An arginine with a long, positively charged side chain stood at one edge of this helical site on the transcriptional regulator NrdR, from unclassified Methanomassiliicoccales. The structures and binding outcomes here were all predicted by computer, not measured.

Target sequence, possibly one domain of the protein: MAYNKKFQSRSDKYKPTSNDTTRVPMLNLRRINEFKYDIREALDSKQMDPAVKQTLIASVIAKASRQSIVEAKQYVRESQANGMVTKEVSDSICYLLDRYTKFQSQMV

Starting minibinder, 79 residues: SDADDRLLRELTALLRRLDDSDDDDDEEAFIFKVEAIPVLEALRAYRQGGPDDTKENERKFFSDAARDLISLLRSFLSN

This is the structural model for those sequences.
Amino acid sequence: MAYNKKFQSRSDKYKPTSNDTTRVPMLNLRRINEFKYDIREALDSKQMDPAVKQTLIASVIAKASRQSIVEAKQYVRESQANGMVTKEVSDSICYLLDRYTKFQSQMV
Amino acid sequence: SDADDRLLRELTALLRRLDDSDDDDDEEAFIFKVEAIPVLEALRAYRQGGPDDTKENERKFFSDAARDLISLLRSFLSN
């Protein structure tokens, strides 16, 4: 940053000084209470072990809010593959994750 | 197992640090405090209760969740 921006006659092209080209699908935290209500309602109707249900919800929220929706979905599908959740539950959670997705640029 | 004991101690310590340093207006911190406690309780219960190896899948599920939460909490508290 060397000088005034009023002179636009320079051929200084964009400077990719930040890696802003990556957009990450994240859980939309402005709707977190809606998401928590919907995911609990979807799981309450399935007669799951309460400890498994609560652990699944916690891990999904933590991963979707700190890592990405992609990692949260992968976790849900792995849990299905391990026999911890049914396909119906897995599909329901992945649907809800998509519904509450917000794409974010990685911050510097 | 000794590995599960280490996970329990570490997750407990991180949650205590979060509670001690927390900002009630930080929604993500609040999410960790509310949502991580059941994982801690589940792992503790499985460490104490089940001699039966038919529960190994559930034990692994809870210990993996604890490992993930520990990693995410460390990142959150460090940044």
């Amino acid at each position: 940053m060397a000088y005034n921006k009023k002179f636009q006659s320079r051929s200084d092209k964009y400077k990719p000084t930040s890696n802003d080209t990556t957009r990450v699908p994240m859980l939309n935290l402005r709707r977190i209470n809606e998401f928590k209500y919907d995911i609990r309602e979807a799981l309450d109707s399935k007669q799951m072990d309460p400890a498994v249900k609560q652990t699944l919800i916690a891990s999904v929220i933590a991963k979707a809010s700190r890592q990405s929706i992609v990692e949260a979905k992968q976790y849900v599908r792995e849990s299905q593959a391990n026999g911890m959740v049914t396909k119906e539950v897995s599909d329901s959670i992945c649907y809800l994750l998509d519904r509450y997705t917000k794409f974010q640029s990685q911050m510097v | 197992s000794d590995a599960d004991d280490r996970l329990l101690r570490e997750l407990t310590a991180l949650l205590r640090r979060l509670d001690d340093s927390d900002d009630d207006d930080d929604e993500e911190a609040f999410i960790f405090k509310v949502e991580a406690i059941p994982v801690l309780e589940a792992l503790r219960a499985y460490r104490q209760g089940g001699p039966d190896d038919t529960k190994e899948n559930e034990r692994k599920f809870f210990s993996d969740a604890a490992r993930d939460l520990i990693s995410l909490l460390r990142s959150f508290l460090s940044n």

The binder faced the site with helices 2 and 3. Each variant was built on the current lead, the best design up to that point. Mutations are all in the binder, and residues of NrdR are marked as the target's.

## Variant 1

In the E28→K/D68→V variant, predicted recognition of the target was far poorer than in the starting design. E28 on helix 2 had formed a salt bridge with that arginine, target R66, and D68 on helix 3 another with target K63. No reliable pose emerged, plausibly because both charge pairs were gone.

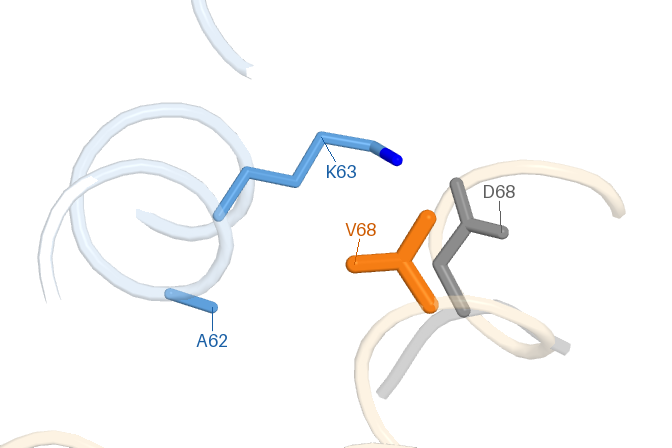
D68→V beside target A62 and K63, with the old side chain gray, the new one orange and target residues blue. Each close-up shows one of several predicted models, with close polar atoms joined by dashes; the text counts only contacts that most of the models share.

## Variant 2

P38→Y/E58→K was rated a much worse binder in the prediction. P38 had rested against target Q54, and E58 lay near the like-charged target D49. Lysine might have relieved that repulsion, but it came with a bulky ring at 38, and the binder could not be placed with confidence.

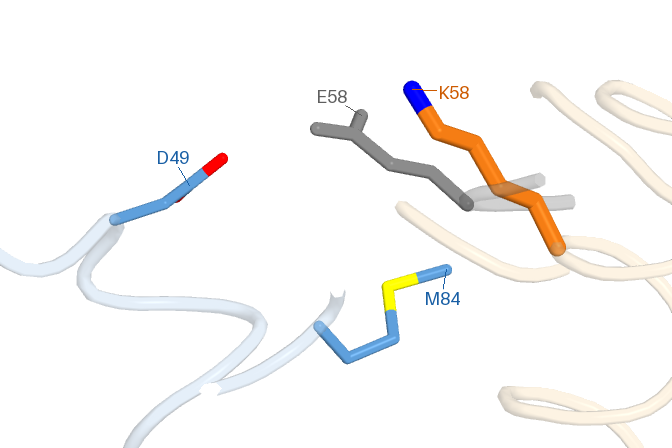
E58→K with target D49 and M84.

## Variant 3

The computed outcome of Y46→F/F61→L was a large loss of binding. Y46 had no stable contact, whereas F61 sat against target V52, T55, L56 and M84. The pose became uncertain. Leucine may have underfilled this largely hydrophobic patch, though it was not tested alone.

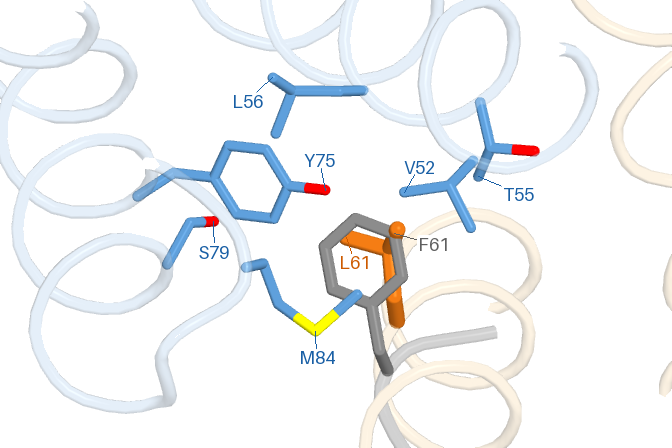
F61→L among target V52, T55, L56 and M84.

## Variant 4

With E35→K, predicted affinity fell far below the current lead's. E35 had paired with target K36 and leaned on target A58 and I61. No dependable pose remained, likely because attraction to K36 had turned into repulsion.

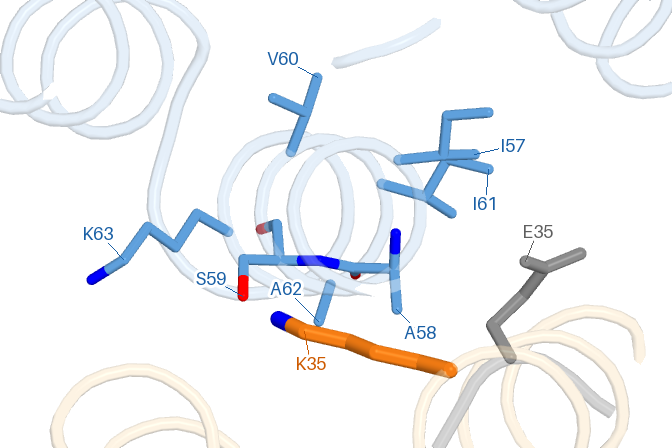
E35→K overlaid on the lead's pose, near target A58 and I61.

## Variant 5

E35→V/E58→L was a probable wash in the model, and the lead stood. Valine gave up the salt bridge but still touched target A58 and I61. L58 only grazed target D49, V52 and M84, and binder I31 lost target I61. Either the bridge was dispensable or removing the acid at 58 offset its loss.

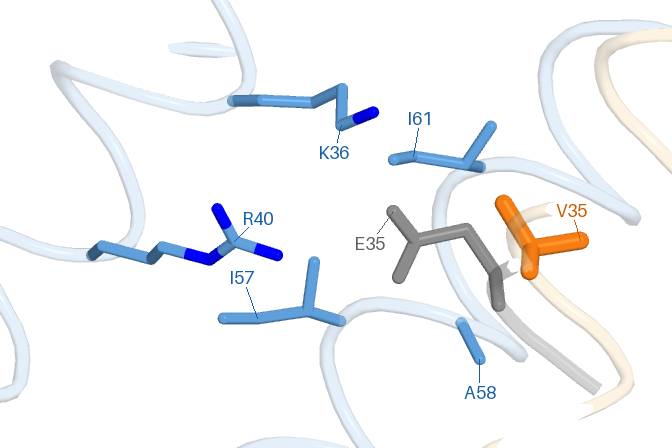
E35→V with target K36, A58 and I61.

## Variant 6

For F61→M/S75→Q, modelled recognition was much poorer than in the current lead, with no trustworthy pose. A flexible chain replaced the ring on the target's hydrophobic patch, and a longer amide replaced the serine that had hydrogen-bonded to target R66. Either could have been responsible.

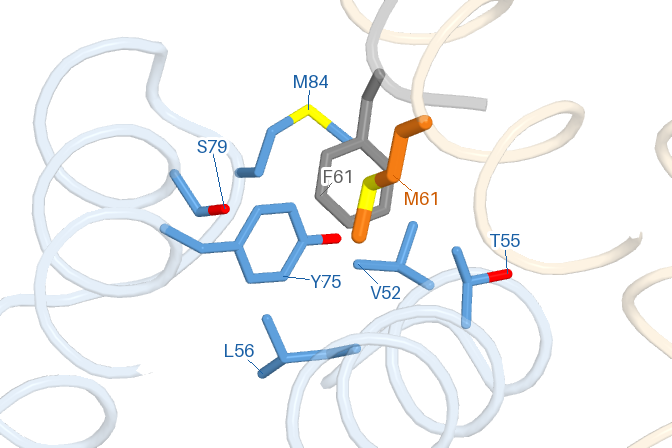
F61→M among target V52, T55, L56 and M84.

## Variant 7

P38→L/A42→Y came out as a far worse predicted binder. P38 had touched target Q54, and A42 had just brushed target A51 and T55. The binding position became unclear, perhaps because the larger side chains held helix 2 off the target.

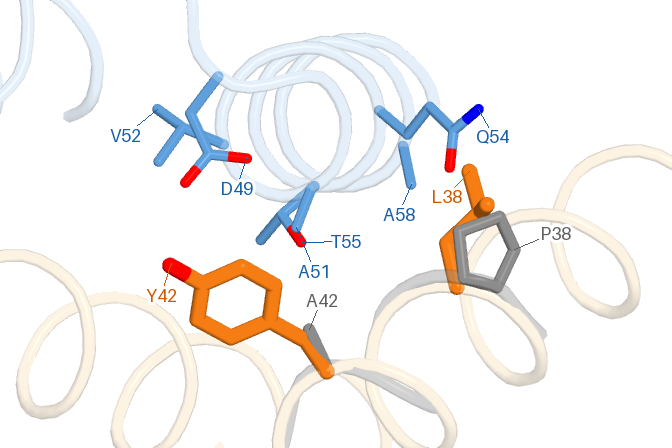
P38→L/A42→Y overlaid on the lead's pose, near target A51, Q54 and T55.

## Variant 8

The outcome of P38→Y alone was a steep drop in predicted binding, with no reliable pose. The spot beside target Q54 apparently had no room for a ring. This mutation could therefore account for variant 2, leaving E58→K unjudged.

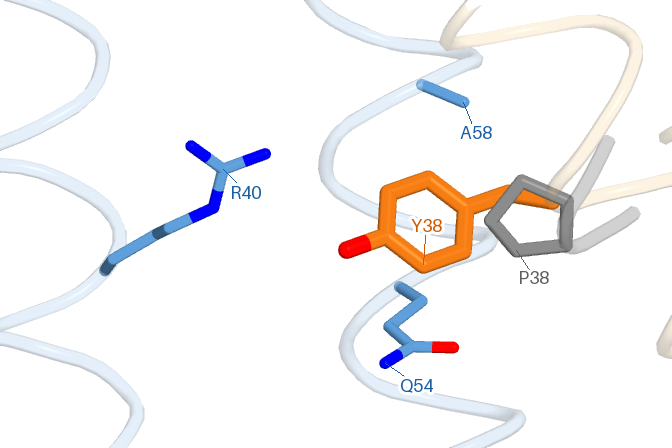
P38→Y overlaid on the lead's pose, near target Q54 and A58.

## Variant 9

Under F32→N/S75→T, expected affinity was diminished. T75 kept the hydrogen bond to target R66, but N32 made no lasting contact where phenylalanine had lain against that arginine. The binder shifted, parting its I31 from target I32 and its E35 from target I61. The missing ring seemed the likelier cause.

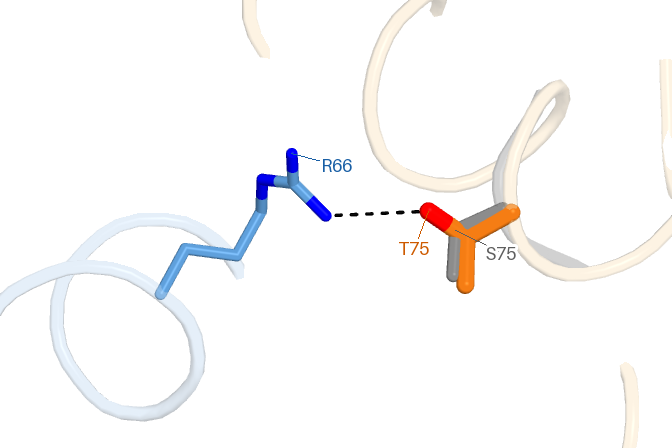
S75→T beside target R66, with the old binder overlaid on the new pose.

## Variant 10

F32→Y was a probable severe impairment in the model, and left no convincing pose. It added only a hydroxyl to the ring that had lain against target R66. That group may have been crowded or buried without a partner, but the contacts did not explain so large an effect.

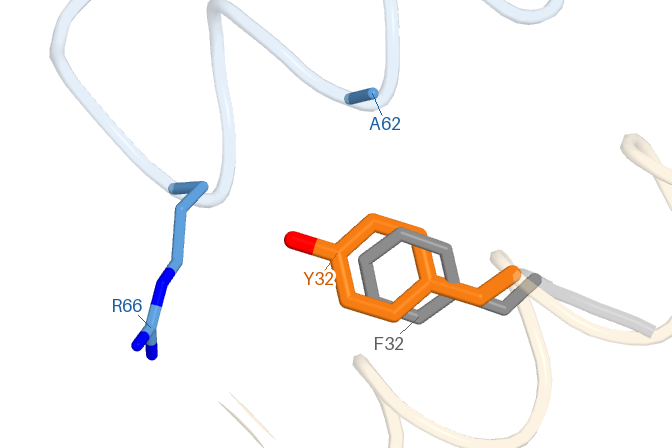
F32→Y near target A62 and R66.

## Variant 11

In the I31→L/V39→I variant, predicted recognition was far poorer than in the current lead. I31 had nestled against target L29, I32 and I61, and V39 against target T55. Both stayed hydrophobic, yet the pose became unreliable, suggesting that shape mattered at one or both positions.

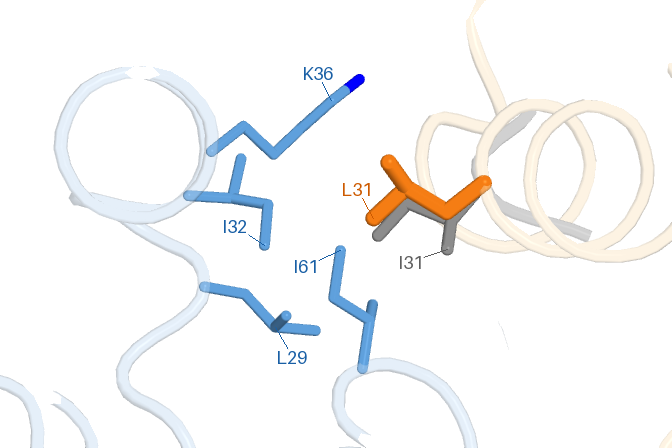
I31→L overlaid on the lead's pose, near target L29, I32 and I61.

## Variant 12

E58→S/F62→H was predicted to be a better binder and became the current lead. Serine removed the negative charge near target D49. Histidine kept phenylalanine's contacts with target A51 and T55, lost V52, and added a hydrogen bond to T55. Either change could have helped. Elsewhere, binder F61 reached target Y75 and F32 reached target I61, while E28 lost its salt bridge.

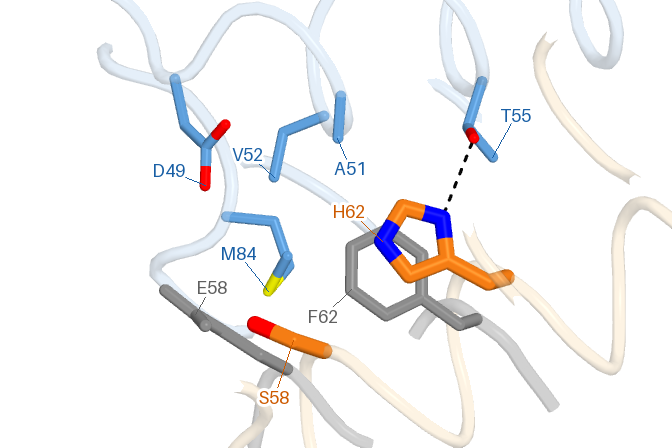
E58→S/F62→H with target D49, A51, V52, T55 and M84.

## Variant 13

The modelled outcome of H62→L/S71→W was a large loss of binding. Leucine touched target A51, V52 and T55 but could not hydrogen-bond. S71 had skimmed target R66, and tryptophan found no stable partner. The result fitted a useful polar contact at 62, though the added bulk at 71 may also have hurt.

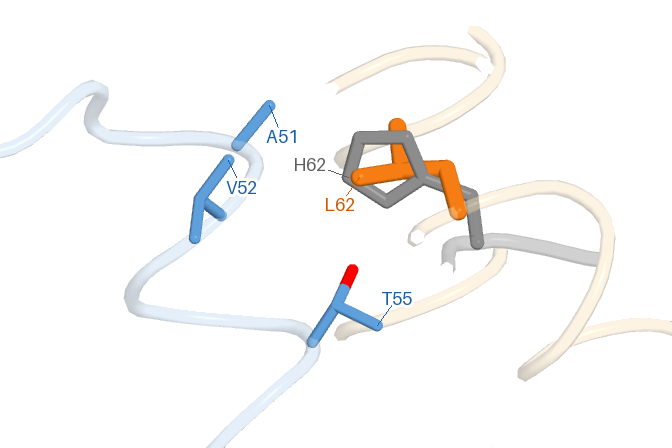
H62→L beside target A51, V52 and T55.

## Variant 14

With Y46→W, computed affinity fell below the current lead's. Neither ring made steady contact with the target, and binder E28 even regained its salt bridge with target R66. The contacts left the decline unexplained.

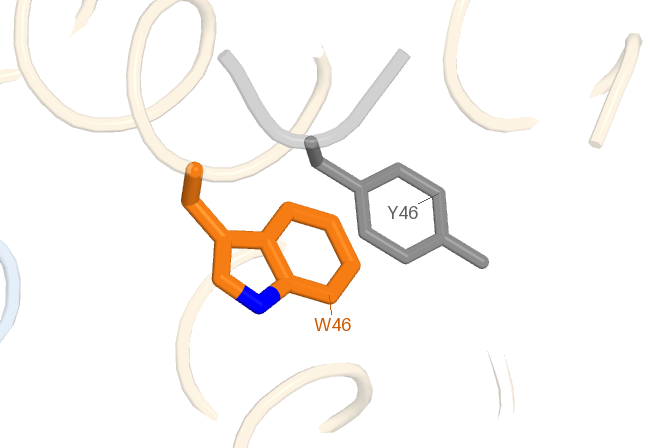
Y46→W, with no target residue close enough to draw.

## Variant 15

F32→L/F61→D registered as a probable major impairment in the model. F32 had been touching target I61, and F61 had covered target V52, T55, L56, Y75 and M84. No credible pose was found. Burying an acid in that patch would be costly, although the ring at 32 was lost too.

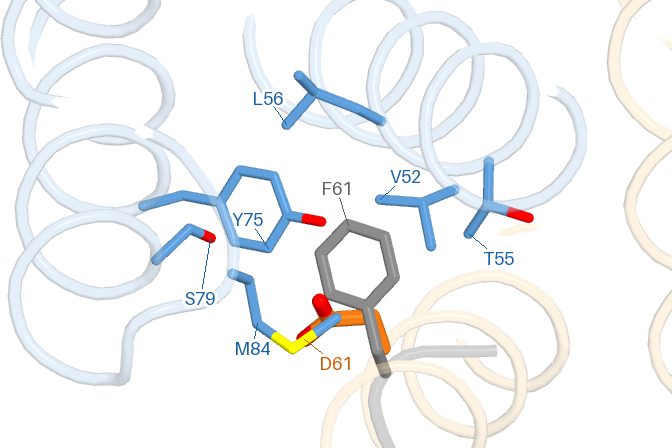
F61→D overlaid on the lead's pose, among target V52, L56, Y75 and M84.

## Variant 16

For N57→L/F61→H, predicted recognition was much poorer than in the current lead, and the pose was uncertain. N57 had only skirted target N82 and M84. Histidine kept a ring at 61, but a smaller, polar one that probably suited the hydrophobic patch less well.

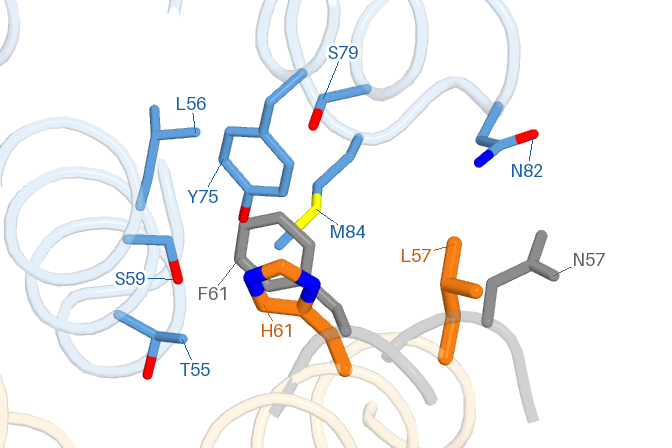
N57→L/F61→H near target T55, L56, Y75, N82 and M84.

## Variant 17

P38→A was a better binder in the prediction and was carried forward. Alanine kept the contact with target Q54 and added a backbone hydrogen bond to it. Unlike proline, it has a backbone NH and fits a helix easily, which may have let helix 2 settle. Binder F32 moved from target I61 back to R66, and N57 hydrogen-bonded to the backbone of target N82.

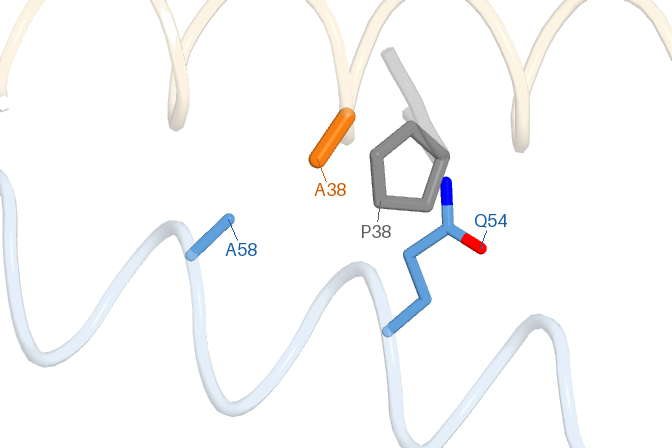
P38→A beside target Q54 and A58.

## Variant 18

The outcome of Y46→W/L72→M was a gain in predicted binding, and both mutations were kept. In the current lead, Y46 had hydrogen-bonded to target D49 and touched A51. Tryptophan did neither, and binder N57 lost its hydrogen bond. L72 had met target A62 and Q67, whereas the longer, flexible methionine also reached K63 and R66. Since Y46→W alone had hurt an earlier lead, M72 was the likelier source of the gain, though it was never isolated.

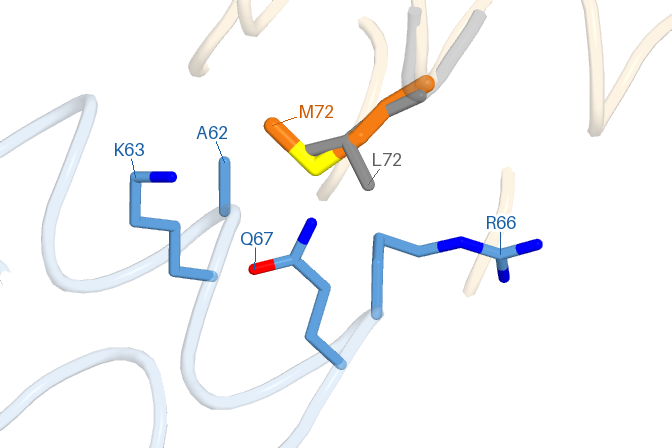
L72→M against target A62, K63, R66 and Q67.

## What the target favored

The best design carried P38→A/Y46→W/E58→S/F62→H/L72→M. It had a confidently modelled interface and was predicted to bind far better than the start.

Its sequence: SDADDRLLRELTALLRRLDDSDDDDDEEAFIFKVEAIAVLEALRAWRQGGPDDTKENSRKFHSDAARDLISMLRSFLSN

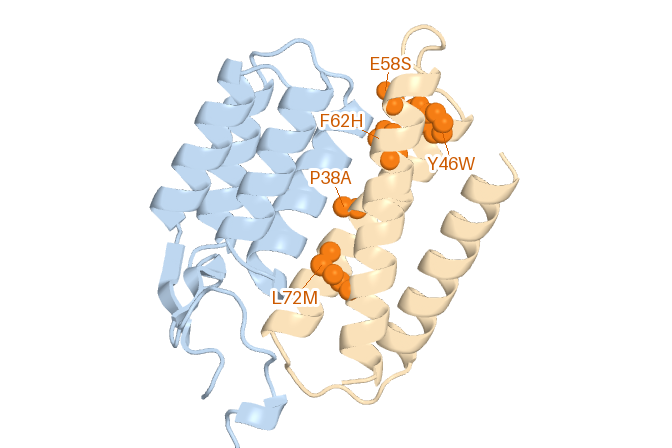
The final complex, with the target pale blue, the binder pale orange and side chains changed from the start as orange spheres.

The predictions favored phenylalanine at binder position 61, on target V52, T55, L56, Y75 and M84. Every replacement fared badly, though always alongside another mutation. Nearby, the favored pair was a neutral serine at 58 and a histidine at 62, hydrogen-bonded to target T55.

Around target R66, the model preferred phenylalanine at 32 and a flexible hydrophobic chain at 72, with binder F76 also in contact. Binder E28, E35 and D68 paired with target R66, K36 and K63, respectively, while binder I31 met target L29. Helix 2 did best with small residues facing target Q54, namely alanine at 38 and 42.

The clearest things to avoid, each predicted to be very damaging on its own, were lysine at 35, tyrosine at 32 and a bulky ring at 38.